Q: The target is the ribosomal silencing factor RsfS from Planctomycetota: MAKTKNTAHSTTAPGCKNAAQSPSAVGADSQALAVRFAKLAQERNAEDILVLDLRGVSPITNFFVIGTGTSSRQIAALADELQSLGKELDNKVWKSAGLGVGDWVVLDFVDVVVHLFNQDLRKHYDLELIWGEAPRIDWNG

The starting binder is a nanobody: EVQLVESGGGLVQAGESLRLSCAASGSLADVDLVGWYRQPPGKQREGVAAILLLDIIIYAESVKGRFAISKANAKNTVYLQMNSLRPEDTAVYYCKVLKDRDSYWGQGTQVTVSS

Predicted complex (target, then binder):
Amino acid sequence: MAKTKNTAHSTTAPGCKNAAQSPSAVGADSQALAVRFAKLAQERNAEDILVLDLRGVSPITNFFVIGTGTSSRQIAALADELQSLGKELDNKVWKSAGLGVGDWVVLDFVDVVVHLFNQDLRKHYDLELIWGEAPRIDWNG
Amino acid sequence: EVQLVESGGGLVQAGESLRLSCAASGSLADVDLVGWYRQPPGKQREGVAAILLLDIIIYAESVKGRFAISKANAKNTVYLQMNSLRPEDTAVYYCKVLKDRDSYWGQGTQVTVSS
């Protein structure tokens, strides 16, 4: 008797902050989505991966996932895989930028925004100066 | 090369507002980032607000709801509207542009908020 559909969303009510303990909420939980994206980036050898909780610092999104690639080809390949994963999880990318060049790729999944940087460009942005107070999510375990 | 000149700083009382302007010598339509940073007395420079790719806007937690960043591409100018100012907002405010893989900074404008 498979009731995953029914439990995926309902009891998360939760004050919804308790939804984090429900395994069936992965596709609807933006923190869980961000963690899935970070793990995929790790599997593809992106470096310096961060998940930032932006609910206190951005009016338009809940989480950033940030990673660094060593080549434009690696960044483009990872971006394609992230878009496919988002689609699989019913979180199709809404907007994107930078895909043709691969220096700074932004994938906007609405509640999660992924930033993939070339290593040189990431130094110029120094995201901690911009987001210094944003909480980090422990995505690796 | 992009030259940036900030203006609009000054001495104000807590609770008042200021609007900072940053005039750029070139187009802001194609830049990767425009932002405002500040250096409080005796502290390291910190980010305040930025407009990123896809026009994603981000604020420091300490200024969210009080400050608003905007840009006017027709005037090559970025603004920072600062409302409900507090003494801890006292700092030199700098604008920054990232373009063609290079960072450009203005010289800064002093904002001082007294109680």
């Amino acid at each position: 008797m498979a009731k995953t559909k029914n439990t995926a969303h309902s009891t998360t009510a939760p004050g919804c902050k308790n939804a984090a303990q429900s395994p069936s909420a992965v596709g609807a939980d933006s923190q869980a989505l961000a963690v899935r994206f970070a793990k995929l980036a790790q599997e593809r050898n992106a470096e310096d991966i961060l998940v930032l909780d932006l609910r206190g610092v951005s009016p338009i999104t809940n989480f950033f996932v940030i990673g660094t690639g060593t080549s434009s080809r690696q960044i483009a390949a990872l971006a394609d895989e992230l878009q496919s994963l988002g689609k699989e999880l019913d979180n199709k990318v809404w907007k994107s930028a930078g895909l043709g060049v691969g220096d700074w790729v932004v994938l906007d999944f609405v509640d999660v925004v992924v930033h993939l940087f070339n290593q040189d460009l990431r130094k110029h942005y120094d995201l901690e100066l911009i987001w210094g107070e944003a909480p980090r999510i422990d995505w690796n375990g | 090369e992009v030259q940036l000149v900030e203006s609009g700083g000054g001495l104000v009382q807590a609770g008042e507002s200021l609007r900072l302007s940053c005039a750029a010598s070139g187009s802001l339509a194609d830049v990767d980032l425009v932002g405002w940073y500040r250096q409080p007395p005796g502290k390291q420079r910190e980010g305040v607000a930025a407009i990123l790719l896809l026009d994603i806007i981000i604020y420091a937690e300490s200024v969210k709801g009080r400050f608003a960043i905007s840009k006017a591409n027709a005037k090559n100018t970025v603004y920072l509207q600062m409302n409900s100012l507090r003494p801890e907002d006292t700092a030199v405010y700098y604008c920054k542009v990232l373009k063609d893989r290079d960072s450009y900074w203005g010289q800064g404008t002093q904002v001082t908020v007294s109680s």

Where do they meet?

A: The nanobody covers a sheet bearing target F64, W104, V106 and V113, and an adjoining helical stretch from H124 to W131. Numbering is sequential along each chain, with no antibody scheme. All structures and binding effects here are computed and may be mistaken.

Q: Is the effect of L33→Y with S103→G on affinity positive, negative or null?

A: Positive, by prediction, and both carry forward. In CDR1, L33 has no steady partner, whereas tyrosine reaches target W104, Y125 and L127 and hydrogen-bonds to the Y125 backbone. In CDR3, glycine gives up serine's faint contact with target H124. The tyrosine seems the likelier contributor, but this pairing cannot separate them.

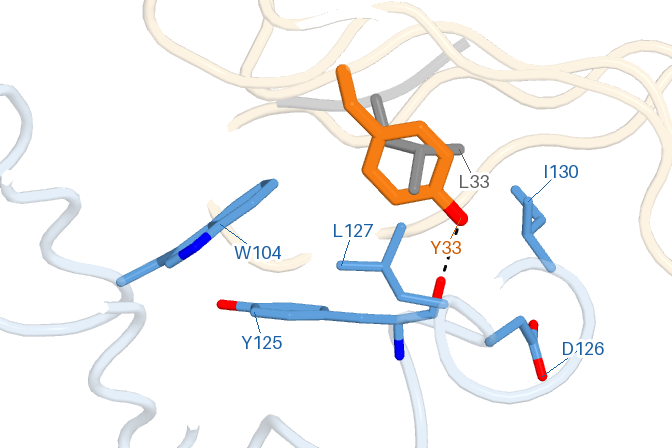
L33→Y near target W104, Y125 and L127, with the old side chain gray, the new orange and target residues blue. Throughout, dashed lines are the polar contacts of just the one model drawn; the text counts only contacts that most of the models share.

Q: Does the L53→E variant retain less affinity than the best design so far?

A: Yes, far less is predicted. This CDR2 leucine lies against target A97, W104 and V106, and with glutamate no reliable binding arrangement emerges. An acid is probably hard to accommodate on that largely nonpolar patch.

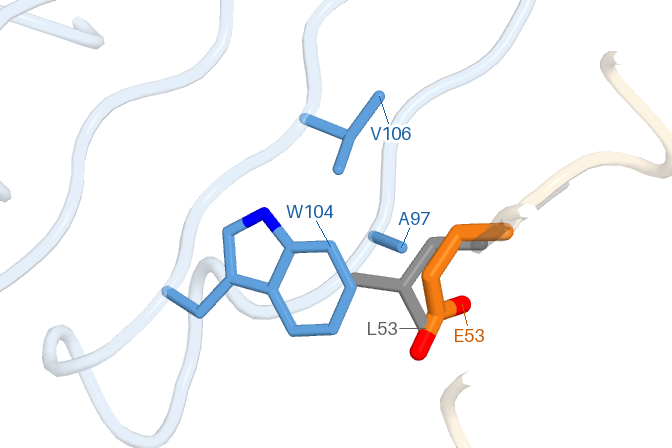
L53→E beside target A97, W104 and V106.

Q: Tell me what L98→M does to affinity.

A: It raises predicted affinity greatly and is kept. In CDR3, leucine touches target W104 and Y125, while methionine touches H124 and Y125. Its flexible, unbranched chain may fit the helix better. Binder L52 also gains target L127.

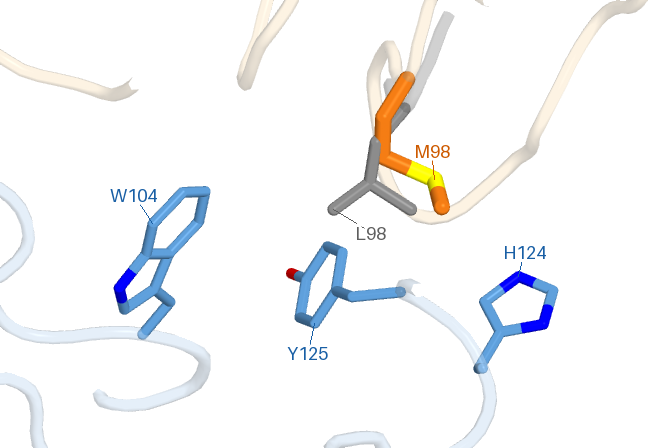
L98→M among target W104, H124 and Y125.

Q: Would you expect D102→E to destabilise the complex?

A: No, predicted stability stays about the same, so D102 remains. Either acid only grazes target H124 from CDR3, so extra length seems to offer little.

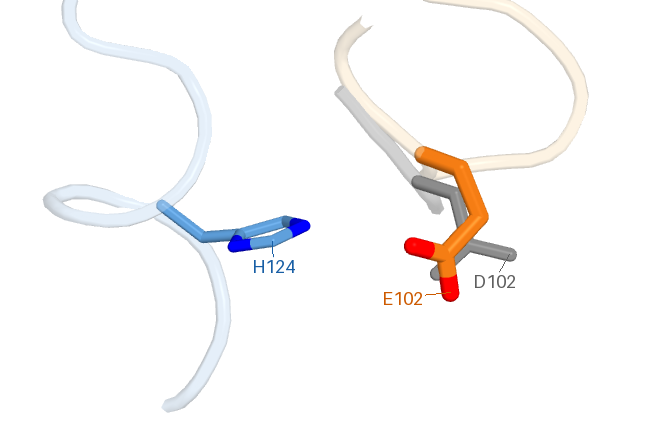
D102→E near target H124.

Q: Is Y33→D likely to hurt the interaction?

A: Yes, severely, according to the predictions. The docking becomes uncertain. Short, charged aspartate presumably cannot replace a ring that spans target W104, Y125 and L127.

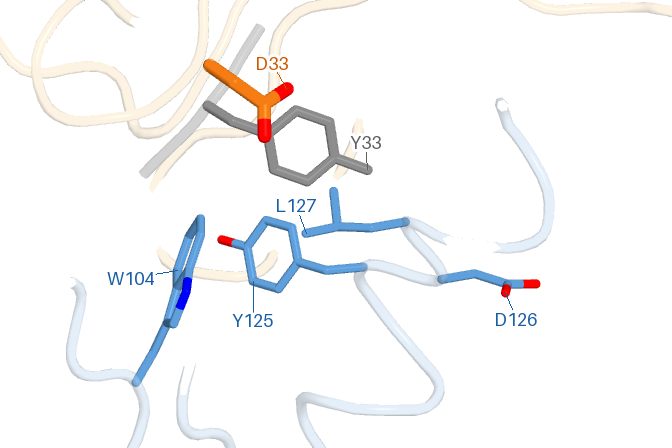
Y33→D facing target W104, Y125 and L127.

Q: What is the effect of A50→S with Y59→F?

A: Strongly negative in the modelling. In CDR2, position 50 skims target I130 either way. Y59 only brushes target V57 and I130, whereas F59 meets P59 and makes a backbone hydrogen bond with V57. Binder Y37 loses target D126 and binder L52 loses L127, but these mixed changes don't explain so large a drop or single out either substitution.

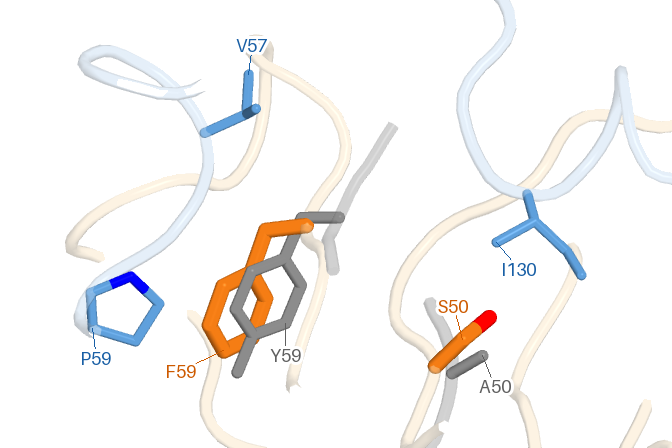
A50→S and Y59→F near target V57, P59 and I130.

Q: Does the L54→F variant retain less affinity?

A: Yes, less is predicted. Phenylalanine keeps this CDR2 leucine's contacts with target K95, S96, A97 and V106 and adds D108. However, binder Y33 and L52 both lose target W104, suggesting that the bulkier ring shifts its neighbours.

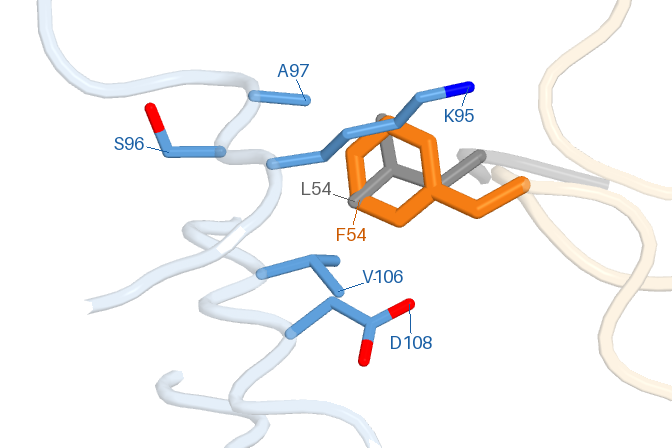
L54→F against target K95, S96, A97, V106 and D108.

Q: What does L53→K do to affinity?

A: It raises predicted affinity and joins the best design so far. Lysine preserves leucine's contacts with target A97, W104 and V106 and adds a hydrogen bond to the W104 backbone. Its hydrocarbon stem plausibly stands in for leucine, while its tip can donate a hydrogen bond, which glutamate's cannot.

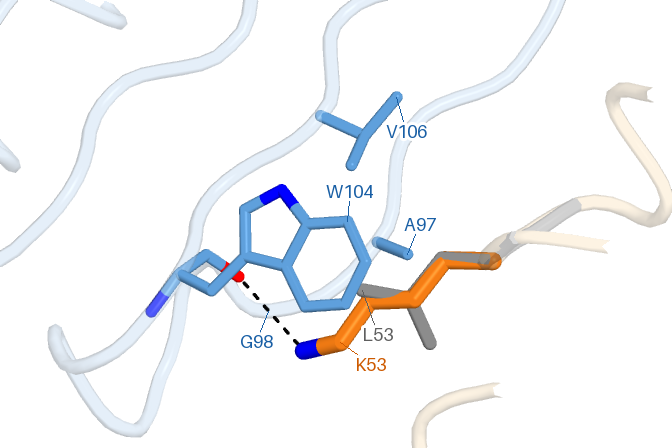
L53→K beside target A97, W104 and V106.

Q: Would you expect I56→Y to destabilise the complex?

A: Yes, considerably. In CDR2, isoleucine sits against target F64, D108 and V113. Tyrosine gains I60 and a hydrogen bond to D108 but loses F64, and binder K53 and R101 lose their hydrogen bonds to target W104 and H124. The ring may be too large here.

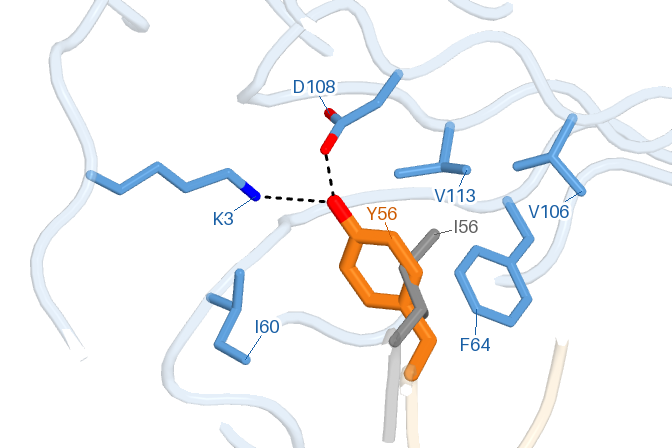
I56→Y among target I60, F64, D108 and V113.

Q: Is I56→S likely to hurt the interaction?

A: Yes, it is predicted to. Serine keeps target F64 but loses D108 and V113, probably leaving the spot underfilled.

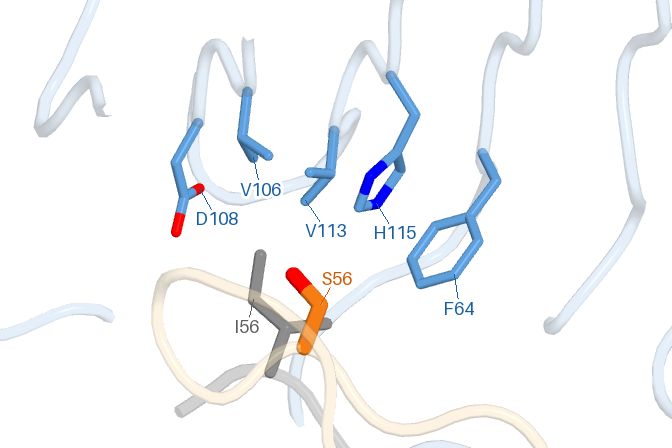
I56→S near target F64, D108 and V113.

Q: Which way does Y33→E with Y59→T move affinity?

A: Sharply downward, by prediction. No dependable bound structure emerges. Y59 only grazes target I130, whereas Y33 engages target W104, Y125 and L127. Trouble with an acid at 33 would echo the aspartate variant, though threonine may contribute.

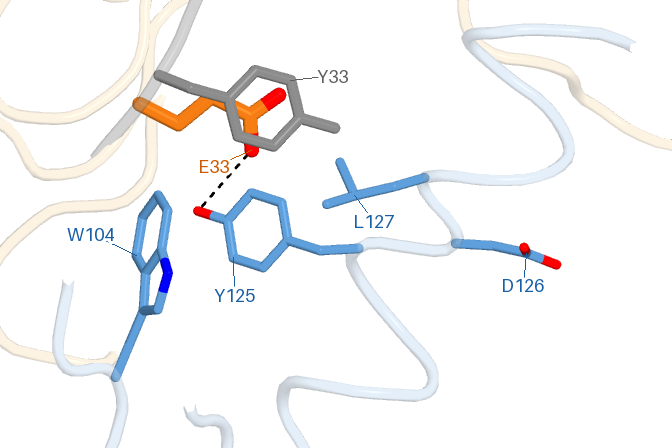
Y33→E facing target W104, Y125 and L127.

Q: Does the I56→T variant retain less affinity?

A: Yes, its computed affinity is lower. Threonine holds target F64 and V113, loses D108 and hydrogen-bonds to H115, while binder D32 and Y33 lose target W104. As with tyrosine, a new hydrogen bond apparently cannot make up for isoleucine's nonpolar fit.

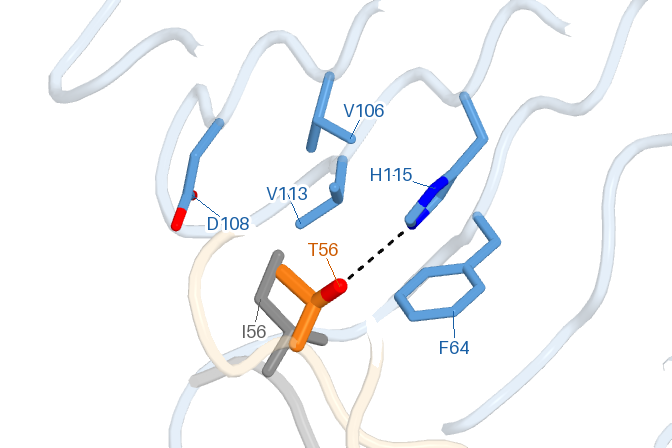
I56→T near target F64, V113 and H115.

Q: Tell me what K96→A with G103→H does.

A: It lowers predicted affinity greatly, leaving the binder's placement uncertain. In CDR3, K96 forms a salt bridge with target D126 and a hydrogen bond to the Y125 backbone, and alanine's methyl can do neither. G103 has only slight contact with target H124, but histidine's bulk could also matter.

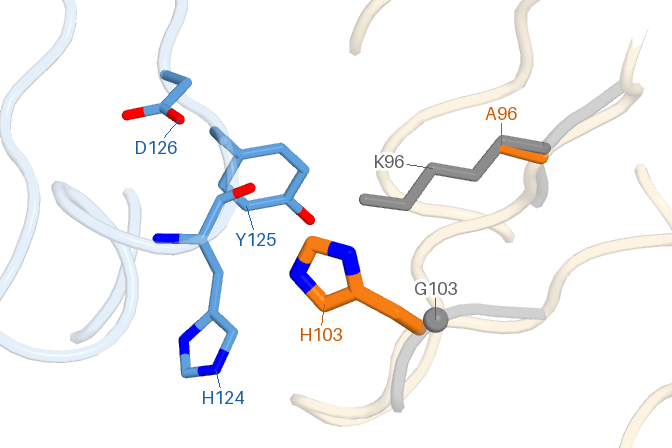
K96→A and G103→H near target H124, Y125 and D126.

Q: Would you expect M98→L to destabilise the complex?

A: Yes, the model makes it less stable. Leucine keeps target Y125 but trades H124 back for W104, and binder R101 loses its hydrogen bond with H124. This supports the idea that methionine helps seat CDR3 on the helix.

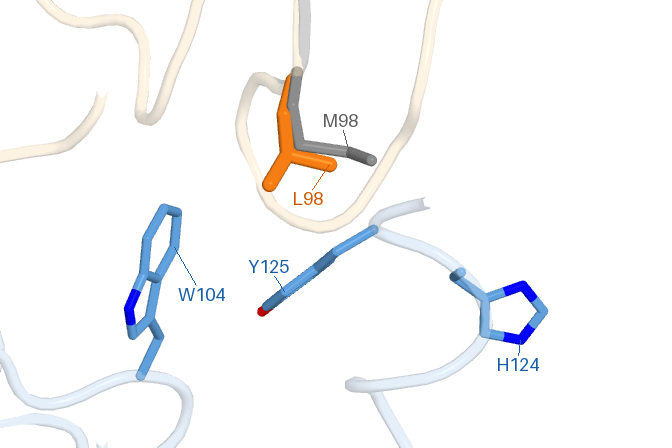
M98→L among target W104, H124 and Y125.

Q: Is Y33→M with L54→I likely to hurt the interaction?

A: Yes, weaker binding is predicted. Of tyrosine's partners, methionine retains only target L127, without the hydrogen bond. Isoleucine keeps target K95, S96 and V106 but loses A97. Either loss could be responsible.

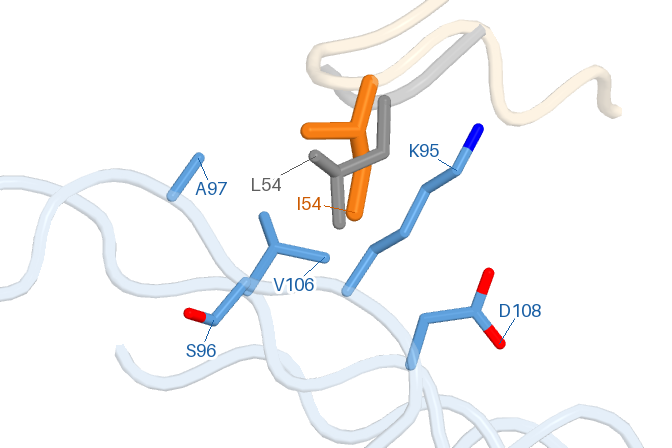
L54→I beside target K95, S96, A97 and V106.

Q: Is the effect of Y33→W positive, negative or null?

A: Negative, in the predictions. Tryptophan still contacts target W104, Y125 and L127, but the hydrogen bond to the Y125 backbone disappears, and binder M98 loses target H124. An aromatic ring alone seems insufficient, so tyrosine's shape and hydroxyl probably both matter.

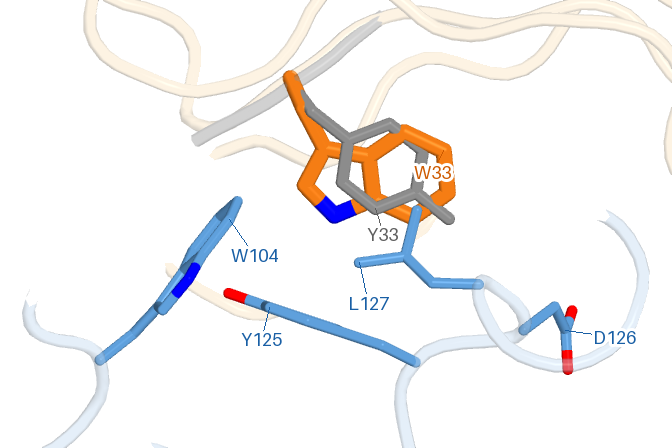
Y33→W against target W104, Y125 and L127.

Q: Does the variant with I56→D and G103→A retain less affinity?

A: Yes, much less is expected. Aspartate gives up isoleucine's packing with target F64 and V113 and sits near the like-charged D108, although it forms salt bridges with target K3 and K5. Alanine loses glycine's marginal contact with target H124. Lost packing and repulsion are plausible causes, but alanine's share is unknown.

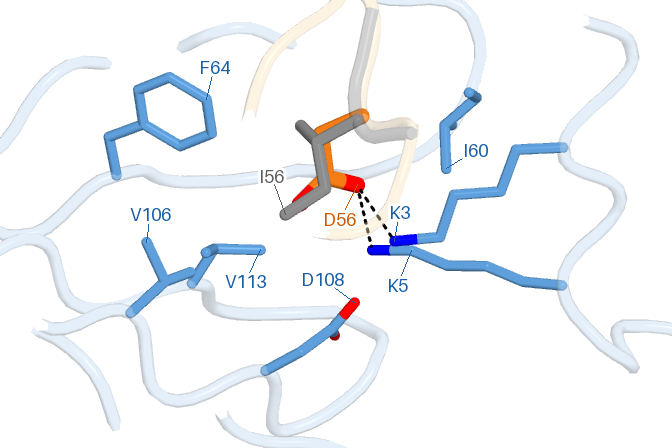
I56→D among target K3, K5, F64, D108 and V113.

Q: Which design comes out best overall?

A: The one carrying L33→Y, L53→K, L98→M and S103→G. It is predicted to bind far better than the starting nanobody, with a confidently modelled interface.

Its sequence is: EVQLVESGGGLVQAGESLRLSCAASGSLADVDYVGWYRQPPGKQREGVAAILKLDIIIYAESVKGRFAISKANAKNTVYLQMNSLRPEDTAVYYCKVMKDRDGYWGQGTQVTVSS

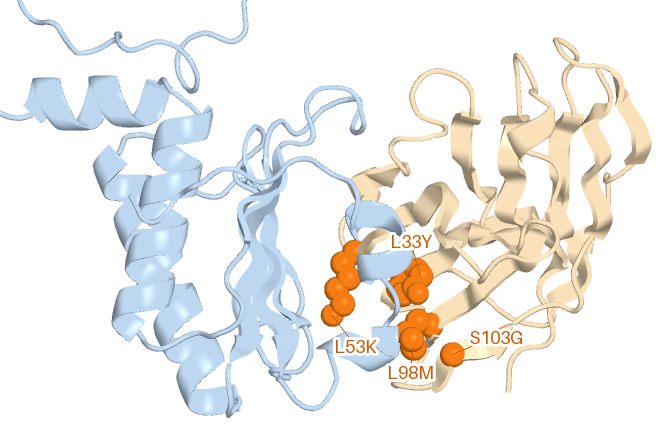
The final complex, with the target pale blue, the binder pale orange and the substituted side chains as orange spheres.

Q: What does this target want from a binder?

A: The predictions favor nonpolar coverage of the sheet and helix, joined to well-placed hydrogen bonds with the target backbone. At binder 33 they favor tyrosine, bridging target W104, Y125 and L127. At 53 they favor lysine, which both covers the sheet and bonds to the target W104 backbone, and at 98 methionine, against target H124 and Y125. Medium aliphatic side chains suit 54 and 56: leucine over target K95 to A97, and isoleucine against target F64 and V113.

Binder K96 and R101 supply positive charges opposite target D126 and D103, and framework Y37 covers target L129 and I130, though none of these binder residues is varied alone.

The predictions argue against acids at 33 and 53, and probably at 56, against larger rings at 33, 54 and 56, and against small polar residues at 56. An added contact can still leave a design worse off, apparently when it costs the surrounding fit.